# Editing a nanobody against a Pandoraea DUF3168 domain-containing protein

The target, a DUF3168 domain-containing protein from Pandoraea: MIEPLITGALAGIASGRVFNATAPANAQRPYAIFQKVGGQDASSLDGLAERMNARVQFVVWANTAKEAATVMRQVMVSLCGDELKGVPVGAPVGLHEPDTDWYGERLDISFWFTP

The starting nanobody, numbered sequentially along its chain: EVQLVESGGGLVQPGGSLRLSCAASGFTFPDYDFIHWVRRAPGKGEELVARIFLYNGFTYYADSVKGRFTISADISKNTAYLQMNSLRVEDTAVYYCARVRVYEDSDGNYVAEIHWGQGTLVTVSS

Predicted starting complex, target first:
Amino acid sequence: MIEPLITGALAGIASGRVFNATAPANAQRPYAIFQKVGGQDASSLDGLAERMNARVQFVVWANTAKEAATVMRQVMVSLCGDELKGVPVGAPVGLHEPDTDWYGERLDISFWFTP
Amino acid sequence: EVQLVESGGGLVQPGGSLRLSCAASGFTFPDYDFIHWVRRAPGKGEELVARIFLYNGFTYYADSVKGRFTISADISKNTAYLQMNSLRVEDTAVYYCARVRVYEDSDGNYVAEIHWGQGTLVTVSS
Repeated sequence: MIEPLITGALAGIASGRVFNATAPANAQRPYAIFQKVGGQDASSLDGLAERMNARVQFVVWANTAKEAATVMRQVMVSLCGDELKGVPVGAPVGLHEPDTDWYGERLDISFWFTP
Repeated sequence: EVQLVESGGGLVQPGGSLRLSCAASGFTFPDYDFIHWVRRAPGKGEELVARIFLYNGFTYYADSVKGRFTISADISKNTAYLQMNSLRVEDTAVYYCARVRVYEDSDGNYVAEIHWGQGTLVTVSS
């Protein structure tokens, strides 16, 4: 399971406001959410299930676009190093929610891990 | 019941070294525990400086400190350390250690429980 490792690795980011799938309705910004959106189970790998793949979508919400980008960079640096070896899928995409005037960034990161 | 006590902060000249300690009580280091060092400088937000995954010893460092700082843990003493070398004025901050425990909630989501120390001030000045 990659999700507990992601949760723990990101806990020092956004004052610990990192949520799997959904954030609380009253969550303070900045915060991050992540959700597994794809990947290969062990049975889909060529040969034995020695390594698994997970594609995880990350979304950061913040009060400014600069804050969102800063937090997303922290997410990338934390997850894409030697510990978890995440590989970004493309570049972060900026978001703006007009009704709330919240700013965000979205990025998928691919992980390979031993189950 | 869970408590983290930082020590080792103080005033140091640029180029100097300090070793921060983070002594834990009320728990022992289990498999999903991380120790984070986070700093807060005036006019800046929180920055994750270093992290160690206690199960396997894997570490992470922010680019701003890589090569200069070393995180370690002594499981037998229930203590984590941050060795800070080649200190610069921009390293001036309050440094916090945090124990991060991950658990699964009743909905099947993973949640981090974070226990913060009170912080120790590091001042790098001539």

All structures and binding outcomes here were predicted by computer, not measured.

## Candidate 1: V102E

With V102E introduced, the binder's predicted affinity for the target fell. The edit replaced a small hydrophobic side chain in CDR3 with a negatively charged one. Neither design could be placed reliably on the target, so contacts could not explain the loss.

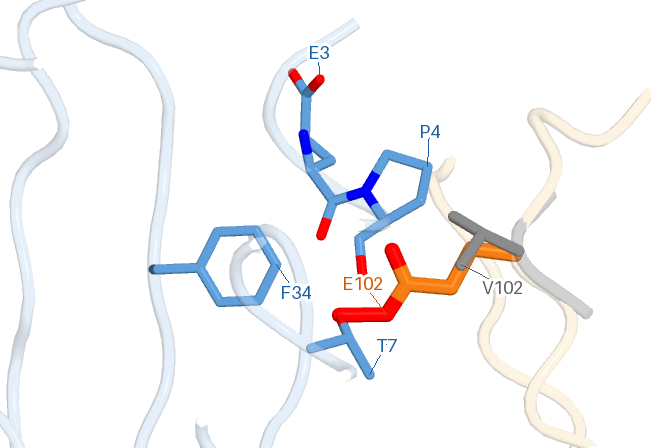
V102E near target E3, P4, T7 and F34, with the old binder laid onto the new pose (old side chain gray, new orange, target residues blue). Throughout, dashed lines are the polar contacts of just the one model drawn; the description keeps to bonds found in a majority of the models.

## Candidate 2: R51Y, V100T, Y110L

The modelled affinity of the R51Y, V100T and Y110L variant came out behind that of the incumbent, still the starting design. CDR2 lost a positive charge, while CDR3 gained a hydroxyl at 100 and lost a ring at 110. The binding geometry remained uncertain, and no single edit could be blamed.

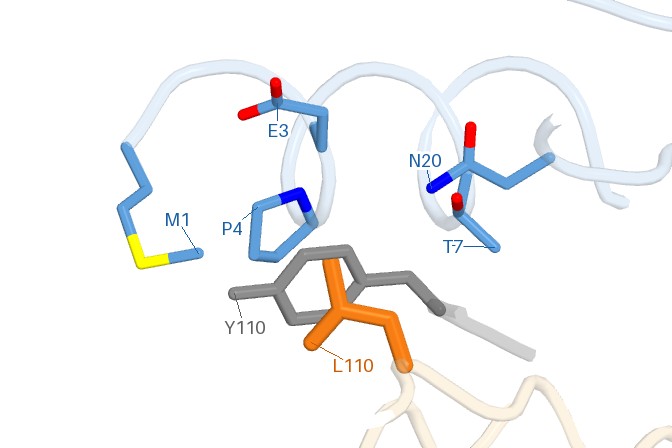
Y110L near target M1, E3, P4, T7 and N20.

## Candidate 3: N56Y, R101P, A112P

Applied together, N56Y, R101P and A112P were predicted to be detrimental to binding. They added an aromatic ring to CDR2 and two prolines to CDR3. Proline restricts a loop's backbone, but without a trustworthy complex the cause stayed open.

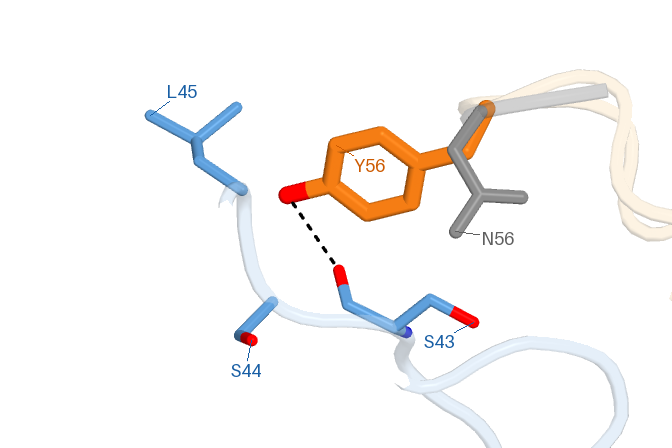
N56Y near target S43, S44 and L45, with the old binder laid onto the new pose.

## Candidate 4: Y110K

Here is what Y110K did to the binder: it lowered predicted affinity. A flexible, charged lysine may have suited this CDR3 position less well than an aromatic ring, though no dependable contacts supported that inference.

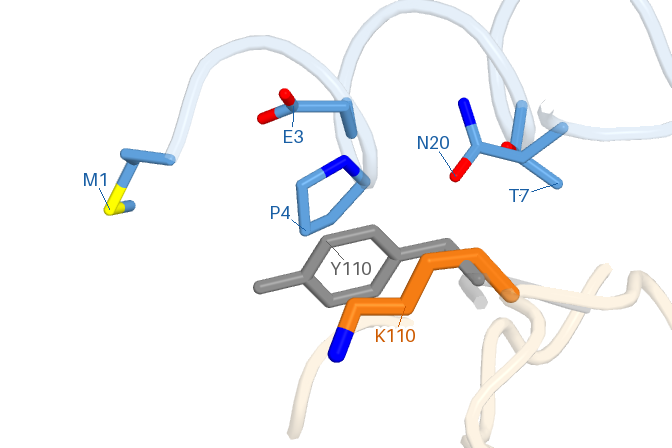
Y110K near target M1, E3, P4, T7 and N20.

## Candidate 5: R51S, F58Y, Y110A

R51S, F58Y and Y110A weakened predicted binding. Large side chains were cut short at 51 in CDR2 and 110 in CDR3, and the CDR2 ring at 58 gained a hydroxyl. Again there was no settled interface to interpret.

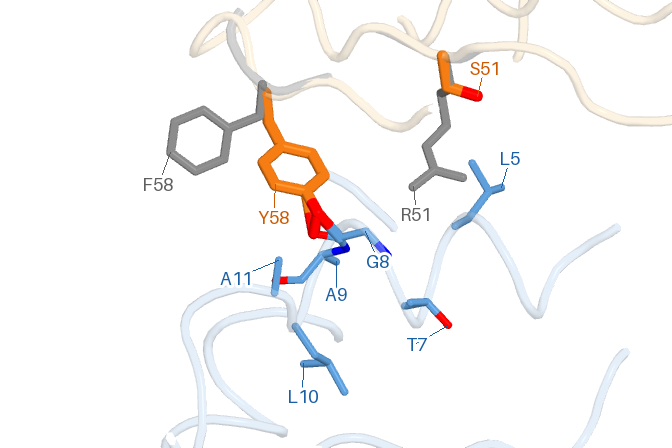
F58Y and R51S near target L5 and T7 through A11, with the old binder laid onto the new pose.

## Candidate 6: F58Y, N109D, Y110N

With F58Y, N109D and Y110N introduced, computed affinity dropped. Besides the added hydroxyl in CDR2, the edits gave CDR3 a negative charge and swapped its ring at 110 for a small amide. How these met the target was unresolved.

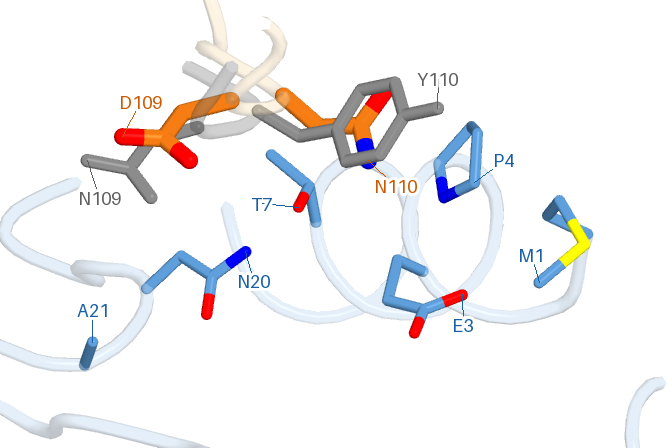
Y110N and N109D near target M1, E3, P4, T7, N20 and A21.

## Candidate 7: F58Y, V100H, V111Q

The predicted affinity of the F58Y, V100H and V111Q variant came out about even with the incumbent's. Two CDR3 valines became larger and more polar, and the binder still lacked a convincing placement. The starting design remained the incumbent.

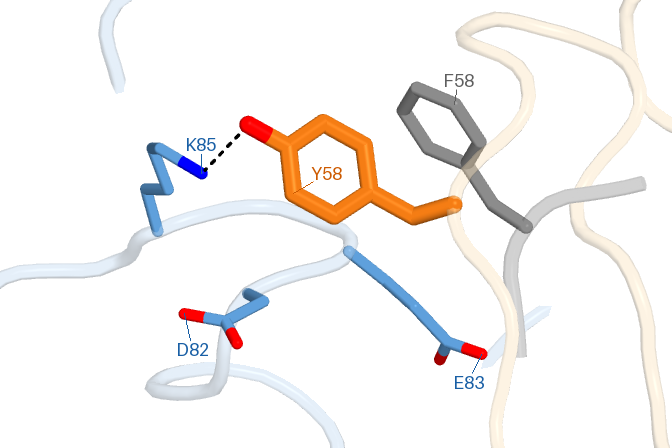
F58Y near target D82, E83 and K85.

## Candidate 8: F34H

Applied alone, F34H was predicted to benefit binding, and it was carried forward. The binder now took a well-defined position, with H34 in CDR1 resting against target G8 and E83 and hydrogen-bonding to E83. Histidine keeps a flat ring but adds a hydrogen-bond donor that phenylalanine lacks, which plausibly suited the target's carboxylate.

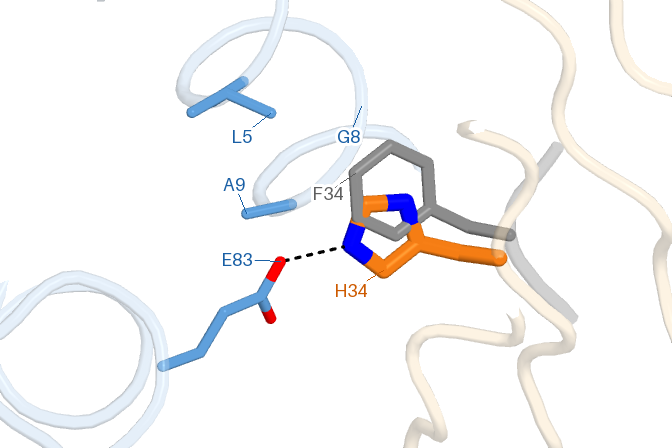
F34H near target L5, G8, A9 and E83.

## Candidate 9: H34L, V100H, V102T

H34L, V100H and V102T greatly weakened predicted binding and were discarded. In the incumbent, H34 bonded to target E83, V100 lay against target A11, and V102 met target P4 and T7. The variant had no reliable placement. Leucine could not make the hydrogen bond, and both valines gave way to more polar residues, so any of the three edits might have contributed.

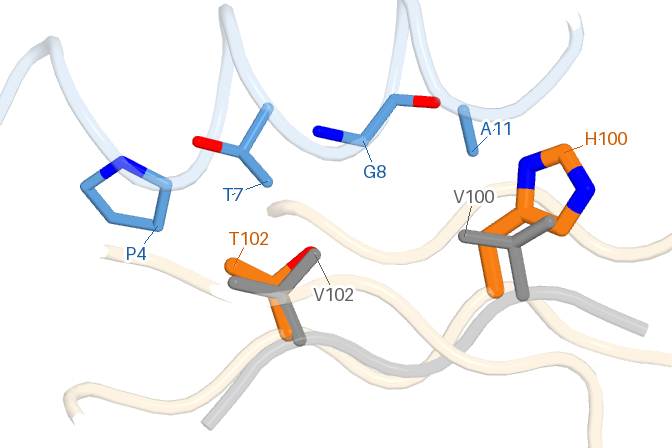
V102T and V100H near target P4, T7, G8 and A11.

## Candidate 10: F53Y, Y55K, Y110I

With F53Y, Y55K and Y110I introduced, predicted affinity rose, and all three were kept. In CDR2, Y53 retained the phenylalanine's packing against target L5 and E83, while position 55 made no lasting contact before or after. In CDR3, Y110 had touched target M1, E3, P4 and T7, whereas I110 reached only P4. Binder H34 picked up target A9, but these mixed changes did not clearly explain the gain.

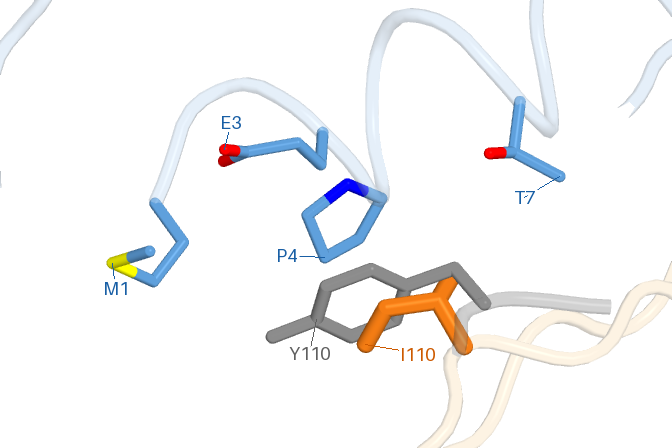
Y110I near target M1, E3, P4 and T7.

## Candidate 11: R51L, Y53N, V102M

The modelled affinity of the R51L, Y53N and V102M variant came out far behind the incumbent's, and its placement became uncertain. Binder R51 had formed a salt bridge with target E83, packed against A9, and hydrogen-bonded to the S78 side chain and the backbones of A9 and S78. Leucine could supply none of those polar interactions. The ring against target L5 and E83 was also removed, and the valine against target P4 was replaced by a longer side chain, so the blame could not be apportioned.

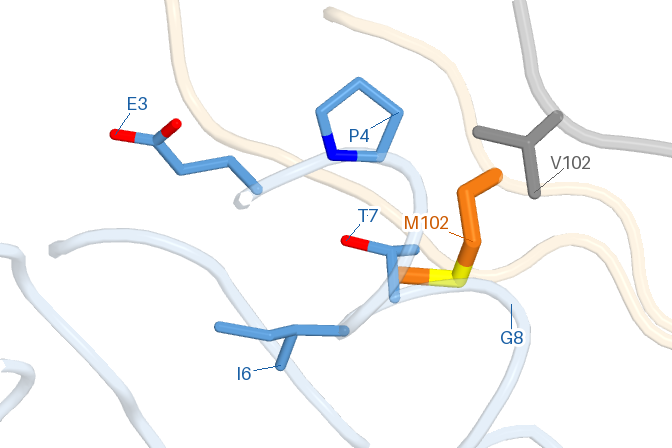
V102M near target E3, P4, I6, T7 and G8, with the variant laid onto the earlier design's pose.

## Candidate 12: R51S

Here is what R51S did on its own: it sharply lowered predicted affinity, and the incumbent stood. The defined binding geometry disappeared with the arginine. Serine is uncharged and was probably too short to link target A9, S78 and E83, as arginine's long side chain and several hydrogen-bond donors had done.

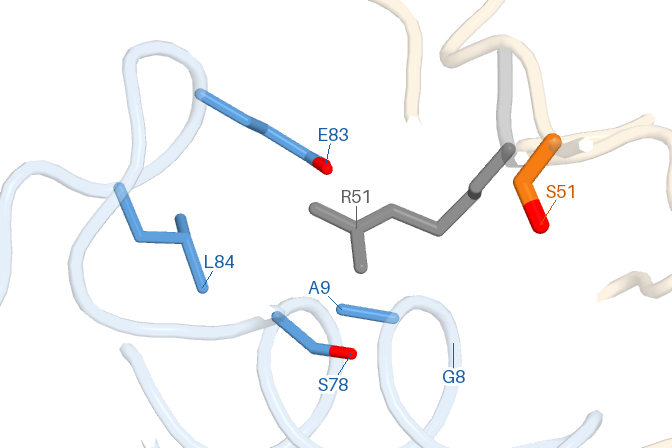
R51S near target G8, A9, S78, E83 and L84.

## Candidate 13: A112P

Applied to the incumbent, A112P was predicted to help binding, and it was retained. The CDR3 alanine had only grazed target T7, whereas proline sat against it, and binder V100 gained contact with target G8. The ring may have filled space while steadying the loop. The same edit had been part of a losing group in candidate 3, a reminder that a group's result need not hold for each member.

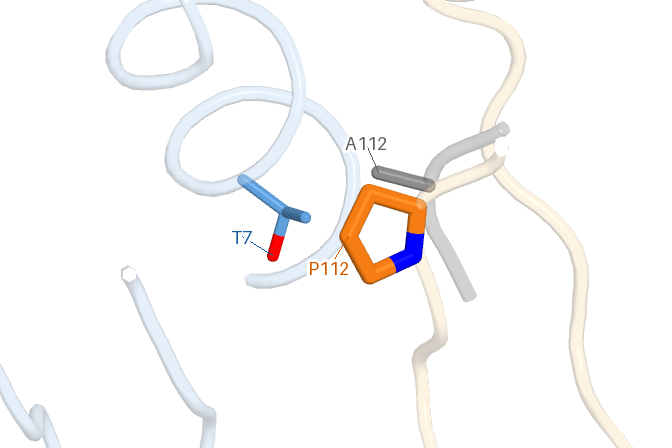
A112P near target T7.

## Candidate 14: F58V, I110W, V111T

F58V, I110W and V111T strengthened predicted binding and entered the incumbent together. Binder I110 had by then been touching target M1 and P4. W110 covered these and E3, with backbone hydrogen bonding to target T7 and N20. The smaller V58 kept the contacts with target D82 and E83, and T111 brushed target T7, where valine had made no persistent contact.

Elsewhere, binder N109 gained target N20, and binder V100 lost target G8. Tryptophan's broad ring may have suited the surface at the target's N-terminus, but its effect was not isolated.

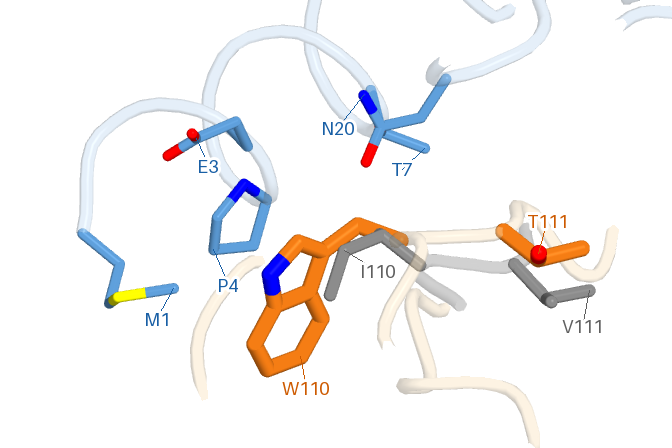
I110W and V111T near target M1, E3, P4, T7 and N20.

## Candidate 15: P30K

With P30K introduced, computed affinity rose, and the edit was kept. Neither residue at this CDR1 position held a contact with the target, and binder Y32 lost its packing against target P4 and L5. The contacts therefore did not explain the gain. A freer backbone or the added charge might have acted indirectly.

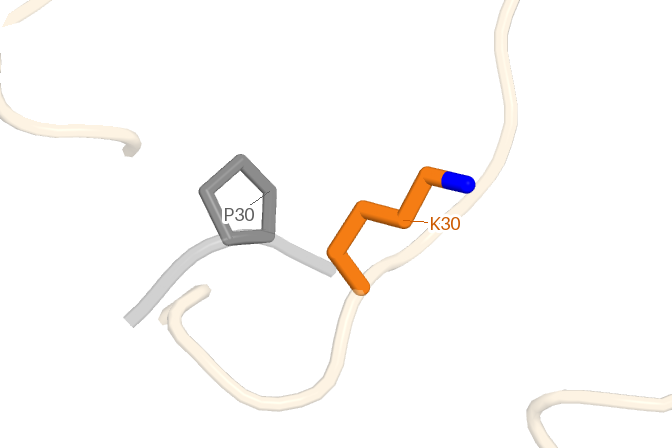
P30K, with the old binder laid onto the new pose and no target residue close enough to draw.

## What this target wants from a binder

The best design was candidate 15, predicted to bind far better than the start, with a confidently modelled interface. It carried P30K, F34H, F53Y, Y55K, F58V, Y110W, V111T and A112P.

Its sequence: EVQLVESGGGLVQPGGSLRLSCAASGFTFKDYDHIHWVRRAPGKGEELVARIYLKNGVTYYADSVKGRFTISADISKNTAYLQMNSLRVEDTAVYYCARVRVYEDSDGNWTPEIHWGQGTLVTVSS

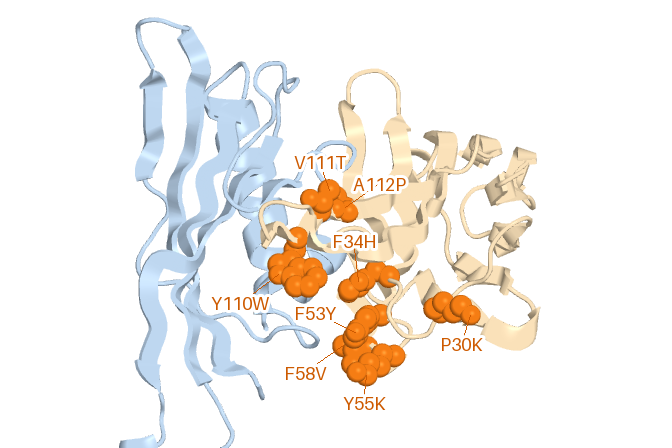
The final complex, with the target pale blue, the binder pale orange and side chains that differ from the start as orange spheres.

The predictions favored polar partners for target E83: a hydrogen-bonding histidine at binder position 34, and a long, positive arginine at 51 that also reached target A9 and S78. Single edits supported both. Around them, aromatic Y53 lay against target L5 and E83, hydrophobic V58 against target D82 and E83, and Y60 against target V77 and S78.

Along the target's N-terminus and first helix, the predictions favored largely nonpolar CDR3 side chains: valines at 100 and 102, proline at 112 and, on evidence from grouped edits, tryptophan at 110. Binder H36 and I114, with framework V38, E46, L48 and W116, extended the interface along the target stretch from G8 to G16, though none was varied.

The predictions argued against removing R51, returning position 34 to phenylalanine, or placing glutamate at 102 or lysine at 110, although those last two edits were tested only in the starting design.